Sidechains at the interface between a nanobody and an archaeal nucleotidyltransferase domain protein

The target, a nucleotidyltransferase domain-containing protein from a Candidatus Pacearchaeota archaeon: MSKKIPNIEKILDFKEFLDDIVLVTGSYANNKQTSKSDIDLVIITKEDPFKKQKLIDNLTSLFLPKFHPIVISYKDFIEMLLDTKENYGKEIFKNRLLFRNSRRYYELIKEAVKNGFRG

The starting nanobody (VHH): QVQLVESGGGSVQAGGSLRLSCAASGSTSSIYTIGWFRQAPGKEREGVAALIVEHGLRYYADSVKGRFTVSLDNAKNTVYLQMNSLKPEDTALYYCAAKLDRDRSSFFEENFQYWGQGTQVTVSA

The target site spans helices (including Phe50, Gln53, Asp57, Met80 and Tyr88), strands (Asp40 and His68 to Ile72) and loops (Asp38, Asp48 and Lys66). Numbering is sequential along each chain, without an antibody scheme. All structures and binding effects here are computed, and only experiments could confirm them.

Each step swaps nanobody residues in the best design so far, called the reference. The starting design is the first reference, and the model cannot place it reliably on the target.

What does p.Ser106Lys do in CDR3?

Result: The variant is a poorer predicted binder and is dropped. A small polar side chain becomes long and positive, but neither design has a dependable pose, so contacts cannot explain the difference.

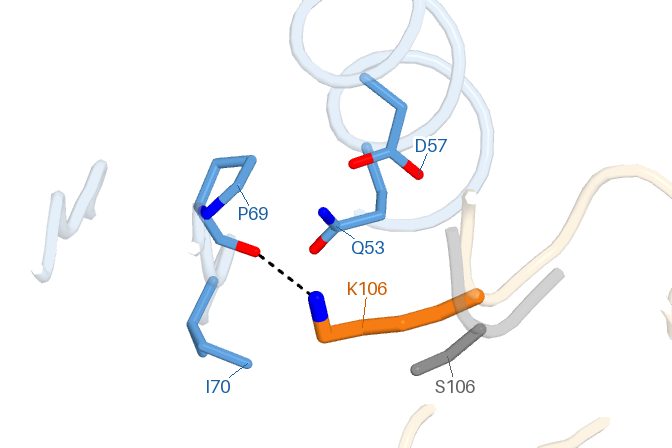
The p.Ser106Lys swap with target Gln53, Asp57, Pro69 and Ile70; in all close-ups the old side chain is gray, the new one orange and the target's residues blue. Here and below, any dashes link polar atoms that lie close in one sampled model; the text follows the consensus of the predictions, so the two can differ.

How does CDR2 respond to p.Leu57Pro?

Result: The swap is computed to be unfavorable, so leucine stays. Proline restricts the backbone and has less hydrophobic reach, though with both poses uncertain any cause is a guess.

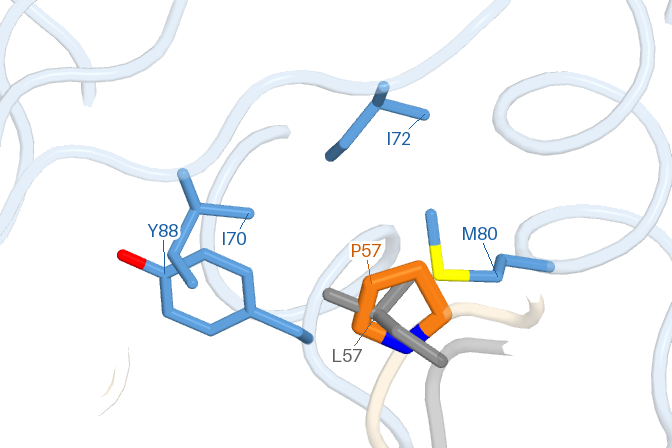
The p.Leu57Pro swap with target Ile70, Ile72, Met80 and Tyr88.

What follows from p.Tyr59Phe, which removes a hydroxyl in CDR2?

Result: This design is less likely to bind, by the model, and is set aside. Its placement is again unresolved, so no lost contact can be identified.

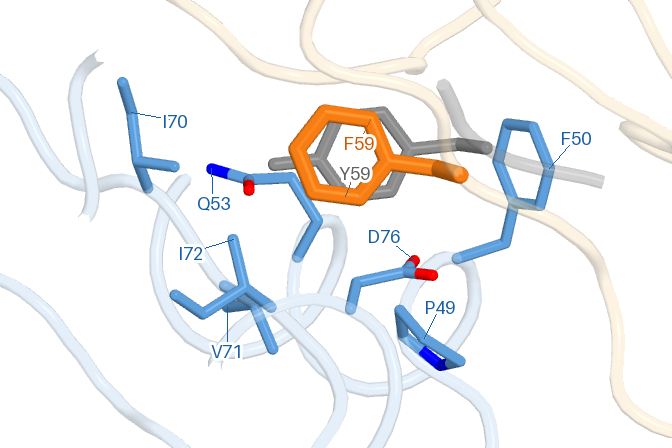
The p.Tyr59Phe swap with target residues including Phe50, Gln53 and Val71.

What happens with p.His55Tyr/p.Phe107Leu, in CDR2 and CDR3?

Result: The modelled interface improves, and this design becomes the reference. A defined pose appears, with Tyr55 against the target's His68, Ile70 and Tyr88, and Leu107 against its Phe50 and Gln53. Tyrosine offers a broader ring than histidine, while leucine is hydrophobic but smaller than phenylalanine. Either could improve the fit, and this step cannot separate them.

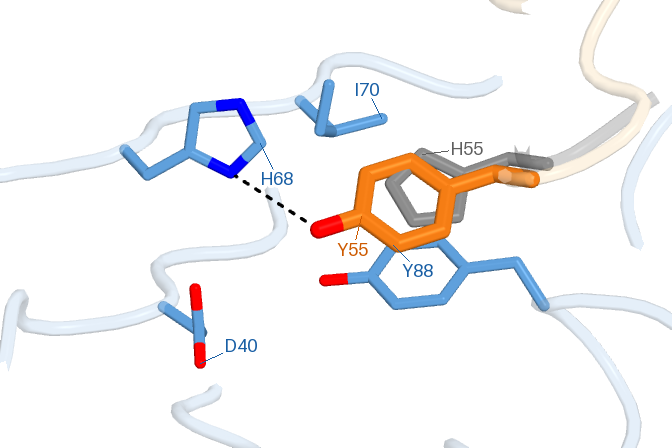
The p.His55Tyr swap with target Asp40, His68, Ile70 and Tyr88.

How does the design fare with p.Tyr32Asn/p.Arg102Gln, in CDR1 and CDR3?

Result: The pair is predicted to be damaging and is discarded. In the reference, Tyr32 hydrogen-bonds to the target's His68. Arg102 also hydrogen-bonds to that histidine, lies against it, and forms salt bridges with the target's Asp38 and Asp40. The variant has no reliable pose. Neutral glutamine cannot form salt bridges and asparagine has less reach than tyrosine, so either swap could be responsible.

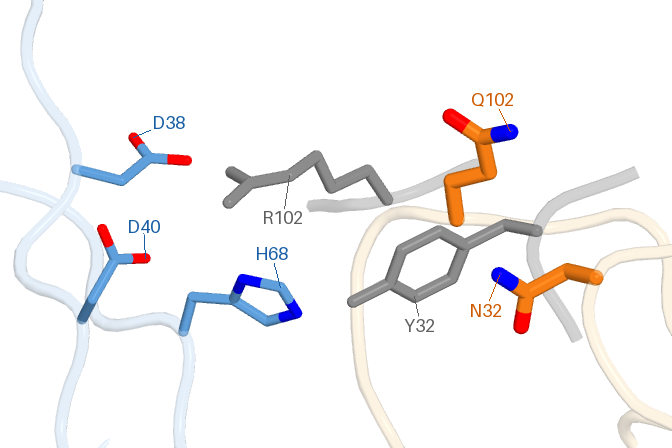
The p.Tyr32Asn/p.Arg102Gln swaps with target Asp38, Asp40 and His68.

What is the effect of p.Tyr59Leu?

Result: The variant is a far poorer predicted binder, and the reference stands. Tyr59 hydrogen-bonds to the target's Gln53 and to the backbone of its Val71, while also resting against that valine. With leucine, the model no longer settles on a pose. A side chain that is only hydrophobic probably cannot satisfy those polar partners.

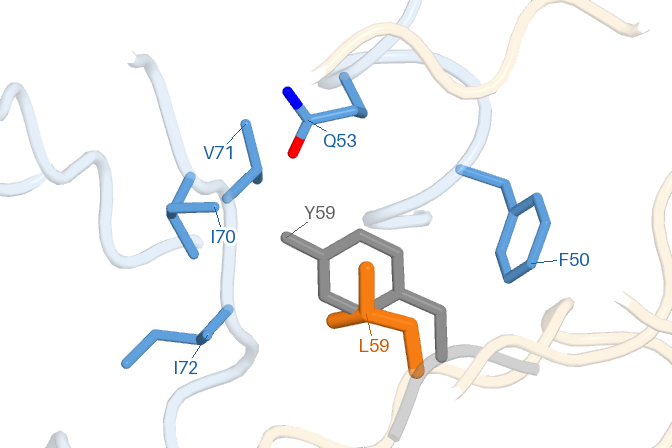
The p.Tyr59Leu swap with target residues including Phe50, Gln53 and Val71.

Does removing a CDR3 charge with p.Asp103Ser change anything?

Result: The swap is predicted to be tolerated, with no real gain, and is not kept. Asp103 forms a salt bridge with the target's Lys66, whereas serine only grazes Lys66 and neighboring Phe67. Meanwhile the nanobody's Lys65 gains a salt bridge with the target's Asp48, which may offset the loss.

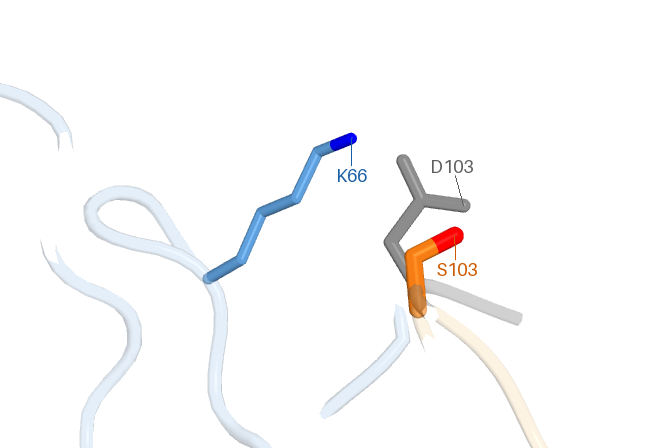
The p.Asp103Ser swap with target Lys66.

What comes of p.Tyr32Gln/p.Tyr55His?

Result: The modelled interface deteriorates, and both tyrosines stay. The reference has Tyr32 hydrogen-bonded to the target's His68, and Tyr55 against its His68, Ile70 and Tyr88, while the variant cannot be placed with confidence. Leu107 is still present, so it does not secure the pose in this setting, but the loss cannot be assigned to either swap alone.

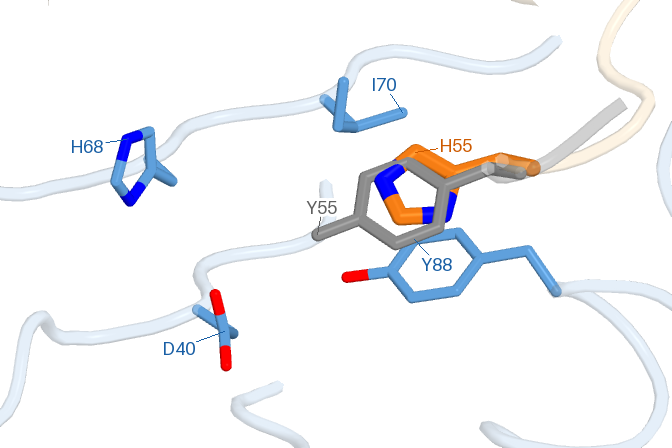
The p.Tyr55His swap with target Asp40, His68, Ile70 and Tyr88.

How do the neighboring CDR2 swaps p.Leu57Lys/p.Arg58Tyr play out?

Result: Together they are computed to be strongly unfavorable and are dropped. Leu57 sits on the target's Ile70, Ile72 and Met80, while Arg58 only brushes its Asp76. No dependable pose remains afterward. Putting charged lysine on a hydrophobic patch is a plausible cause, although the arginine swap may contribute.

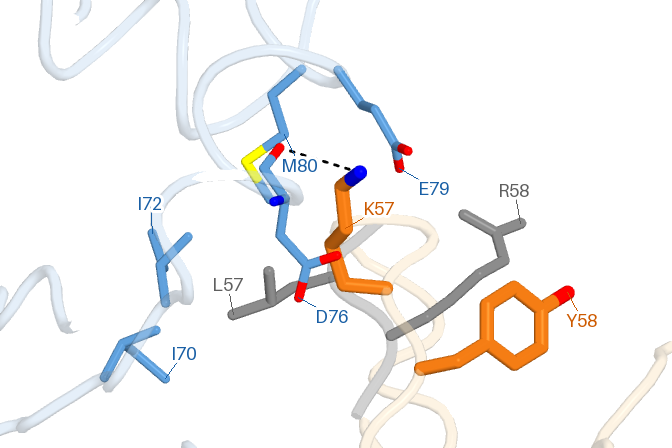
The p.Leu57Lys/p.Arg58Tyr swaps with target Ile70, Ile72, Asp76, Glu79 and Met80.

What does p.Phe108Ser do in CDR3?

Result: Predicted binding is about the same, and the reference is unchanged. Phe108 lies against the target's Lys54 and Asn58, whereas serine makes no lasting contact. The nanobody's Leu57 also loses its packing against the target's Ile72. The ring seems to add little beside these polar residues.

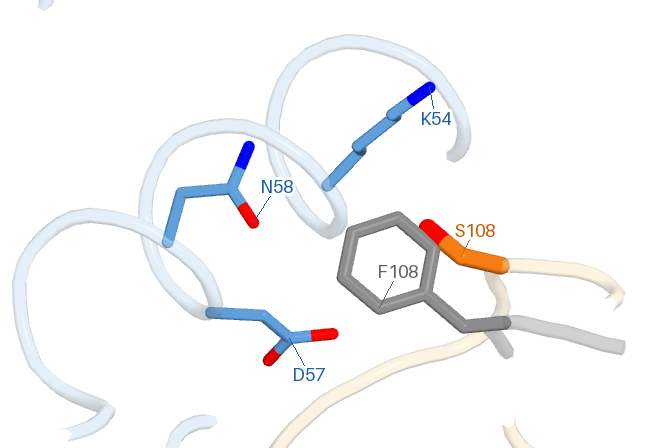
The p.Phe108Ser swap with target Lys54, Asp57 and Asn58.

What if p.Tyr55Gly removes a CDR2 side chain altogether?

Result: The design is much less likely to bind, by the model, and is discarded. The ring that covers the target's His68, Ile70 and Tyr88 is gone, and so is the defined pose. This single swap shows that the prediction depends on Tyr55, probably through its packing, though glycine also loosens the backbone.

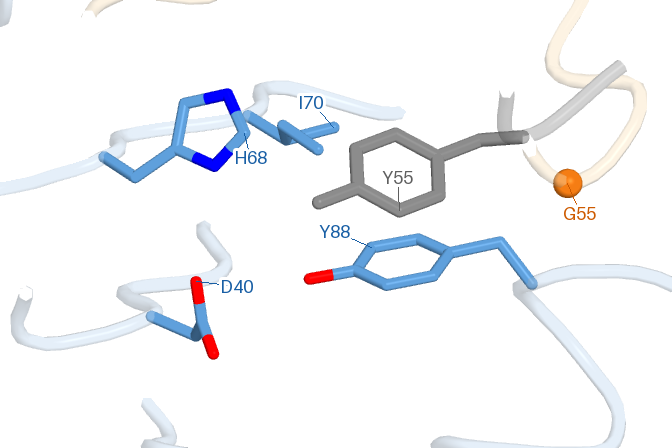
The p.Tyr55Gly swap with target Asp40, His68, Ile70 and Tyr88.

Where does p.Tyr59Ser lead?

Result: It gives a poorer predicted binder, so Tyr59 stays. The pose becomes uncertain, with no dependable replacement for tyrosine's bonds to the target's Gln53 and Val71. Serine keeps a hydroxyl but holds it close to the backbone. Taken with phenylalanine and leucine, this suggests that the position needs both the hydroxyl and the ring that places it.

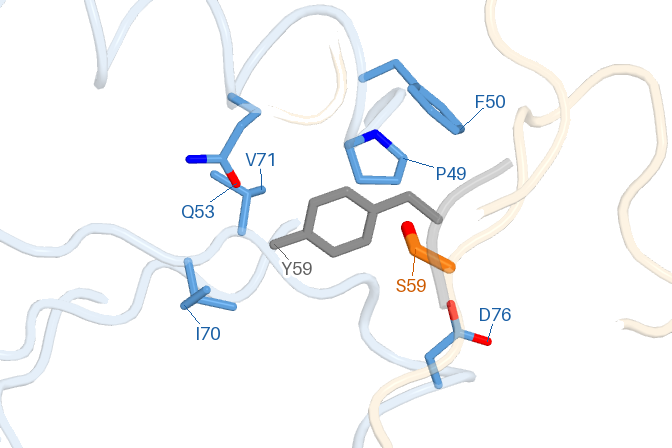
The p.Tyr59Ser swap with target residues including Phe50, Gln53 and Val71.

How is p.Tyr32His received in CDR1?

Result: The swap is computed to be unfavorable and is not carried forward. Tyr32 hydrogen-bonds to the target's His68, and the histidine variant has no settled pose. Histidine can form hydrogen bonds, but like asparagine and glutamine it is shorter than tyrosine, so reach may be what matters.

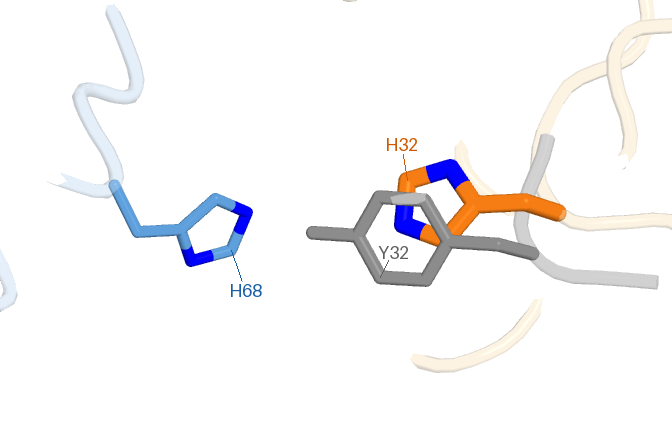
The p.Tyr32His swap with target His68.

What happens in CDR3 with p.Ser105Gly?

Result: The modelled interface improves greatly, making this the new reference. Ser105 hydrogen-bonds to the target's Asp57, which glycine scarcely touches. Elsewhere, the nanobody's Leu57 gains packing against the target's Asp76. These contacts hardly explain so large a gain. One possibility is that glycine permits a backbone shape that seats the loop better.

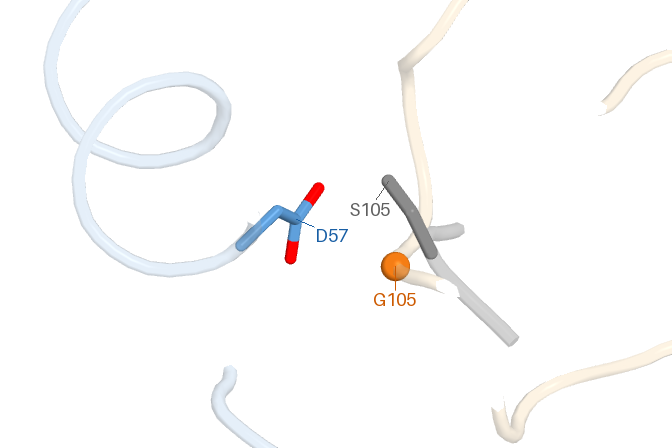
The p.Ser105Gly swap with target Asp57.

With Gly105 in place, what does p.Phe108Ser do?

Result: This time it is predicted to be advantageous, and it enters the reference. Both phenylalanine and serine make only glancing contact with the target's Asp57 and Asn58, so contacts do not account for the gain. A bulky ring with little to rest on may be a burden in this version of the loop. A swap that is neutral in one background can evidently help in another.

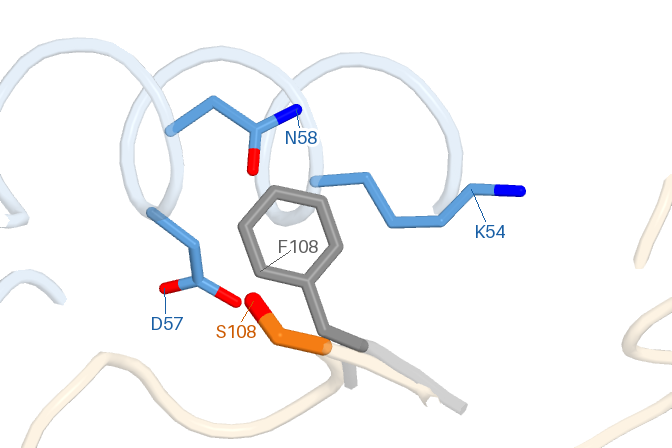
The p.Phe108Ser swap with target Lys54, Asp57 and Asn58.

What is the outcome of p.Leu57Met in CDR2?

Result: The swap is predicted to be severely damaging, and leucine stays. Leu57 now nestles against the target's Ile72, Asp76 and Met80, while methionine leaves the pose unresolved. Since methionine is also hydrophobic, leucine's branched shape probably matters, a reading consistent with the proline and lysine variants.

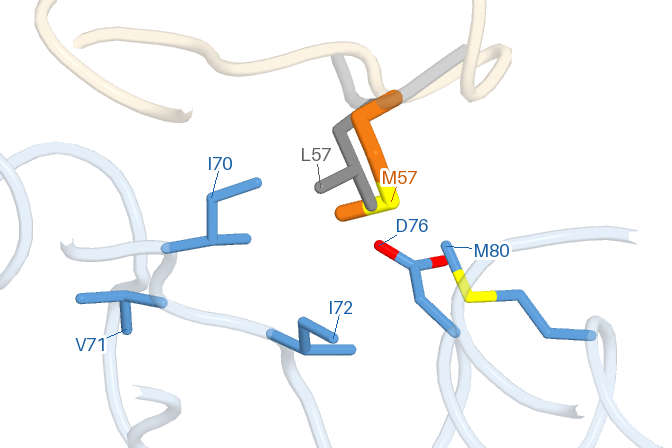
The p.Leu57Met swap with target Ile70, Val71, Ile72, Asp76 and Met80.

The best design carries p.His55Tyr/p.Ser105Gly/p.Phe107Leu/p.Phe108Ser. It is a far better predicted binder than the start, and the model is confident of its interface.

Its sequence: QVQLVESGGGSVQAGGSLRLSCAASGSTSSIYTIGWFRQAPGKEREGVAALIVEYGLRYYADSVKGRFTVSLDNAKNTVYLQMNSLKPEDTALYYCAAKLDRDRGSLSEENFQYWGQGTQVTVSA

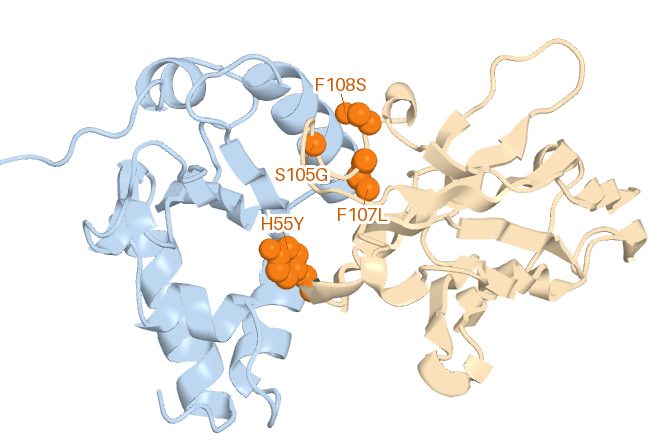
The whole final complex, with the target pale blue, the nanobody pale orange and the side chains that differ from the start as orange spheres.

The predictions favor a nanobody whose CDR2 covers the target's strand from His68 to Ile72 and the nearby helical residues. That means a broad ring at Tyr55 over the target's His68, Ile70 and Tyr88, and branched Leu57 against its Ile72, Asp76 and Met80. Tyr59 supplies a ring against the target's Pro49, Phe50 and Gln53, along with hydrogen bonds to Gln53 and the Val71 backbone. In CDR1, Tyr32 supplies a long polar side chain that reaches the target's His68.

In CDR3, the favored design keeps positive Arg102 beside the target's Asp38 and Asp40, and hydrophobic Leu107 against its Phe50, Gln53 and Lys54, although neither position is tested alone. The backbones of Ser106 and Leu107 hydrogen-bond to the target's Asp57, and the model prefers glycine at 105 with small serine at 108. The salt bridge from Asp103 to the target's Lys66 appears dispensable. Like charges remain close where the nanobody's Asp103 and Asp62 approach the target's Asp38 and Asp48, respectively.

The predictions argue against shortening the tyrosines at 32, 55 and 59, removing the hydroxyl at 59, or replacing Leu57, even with another hydrophobic residue.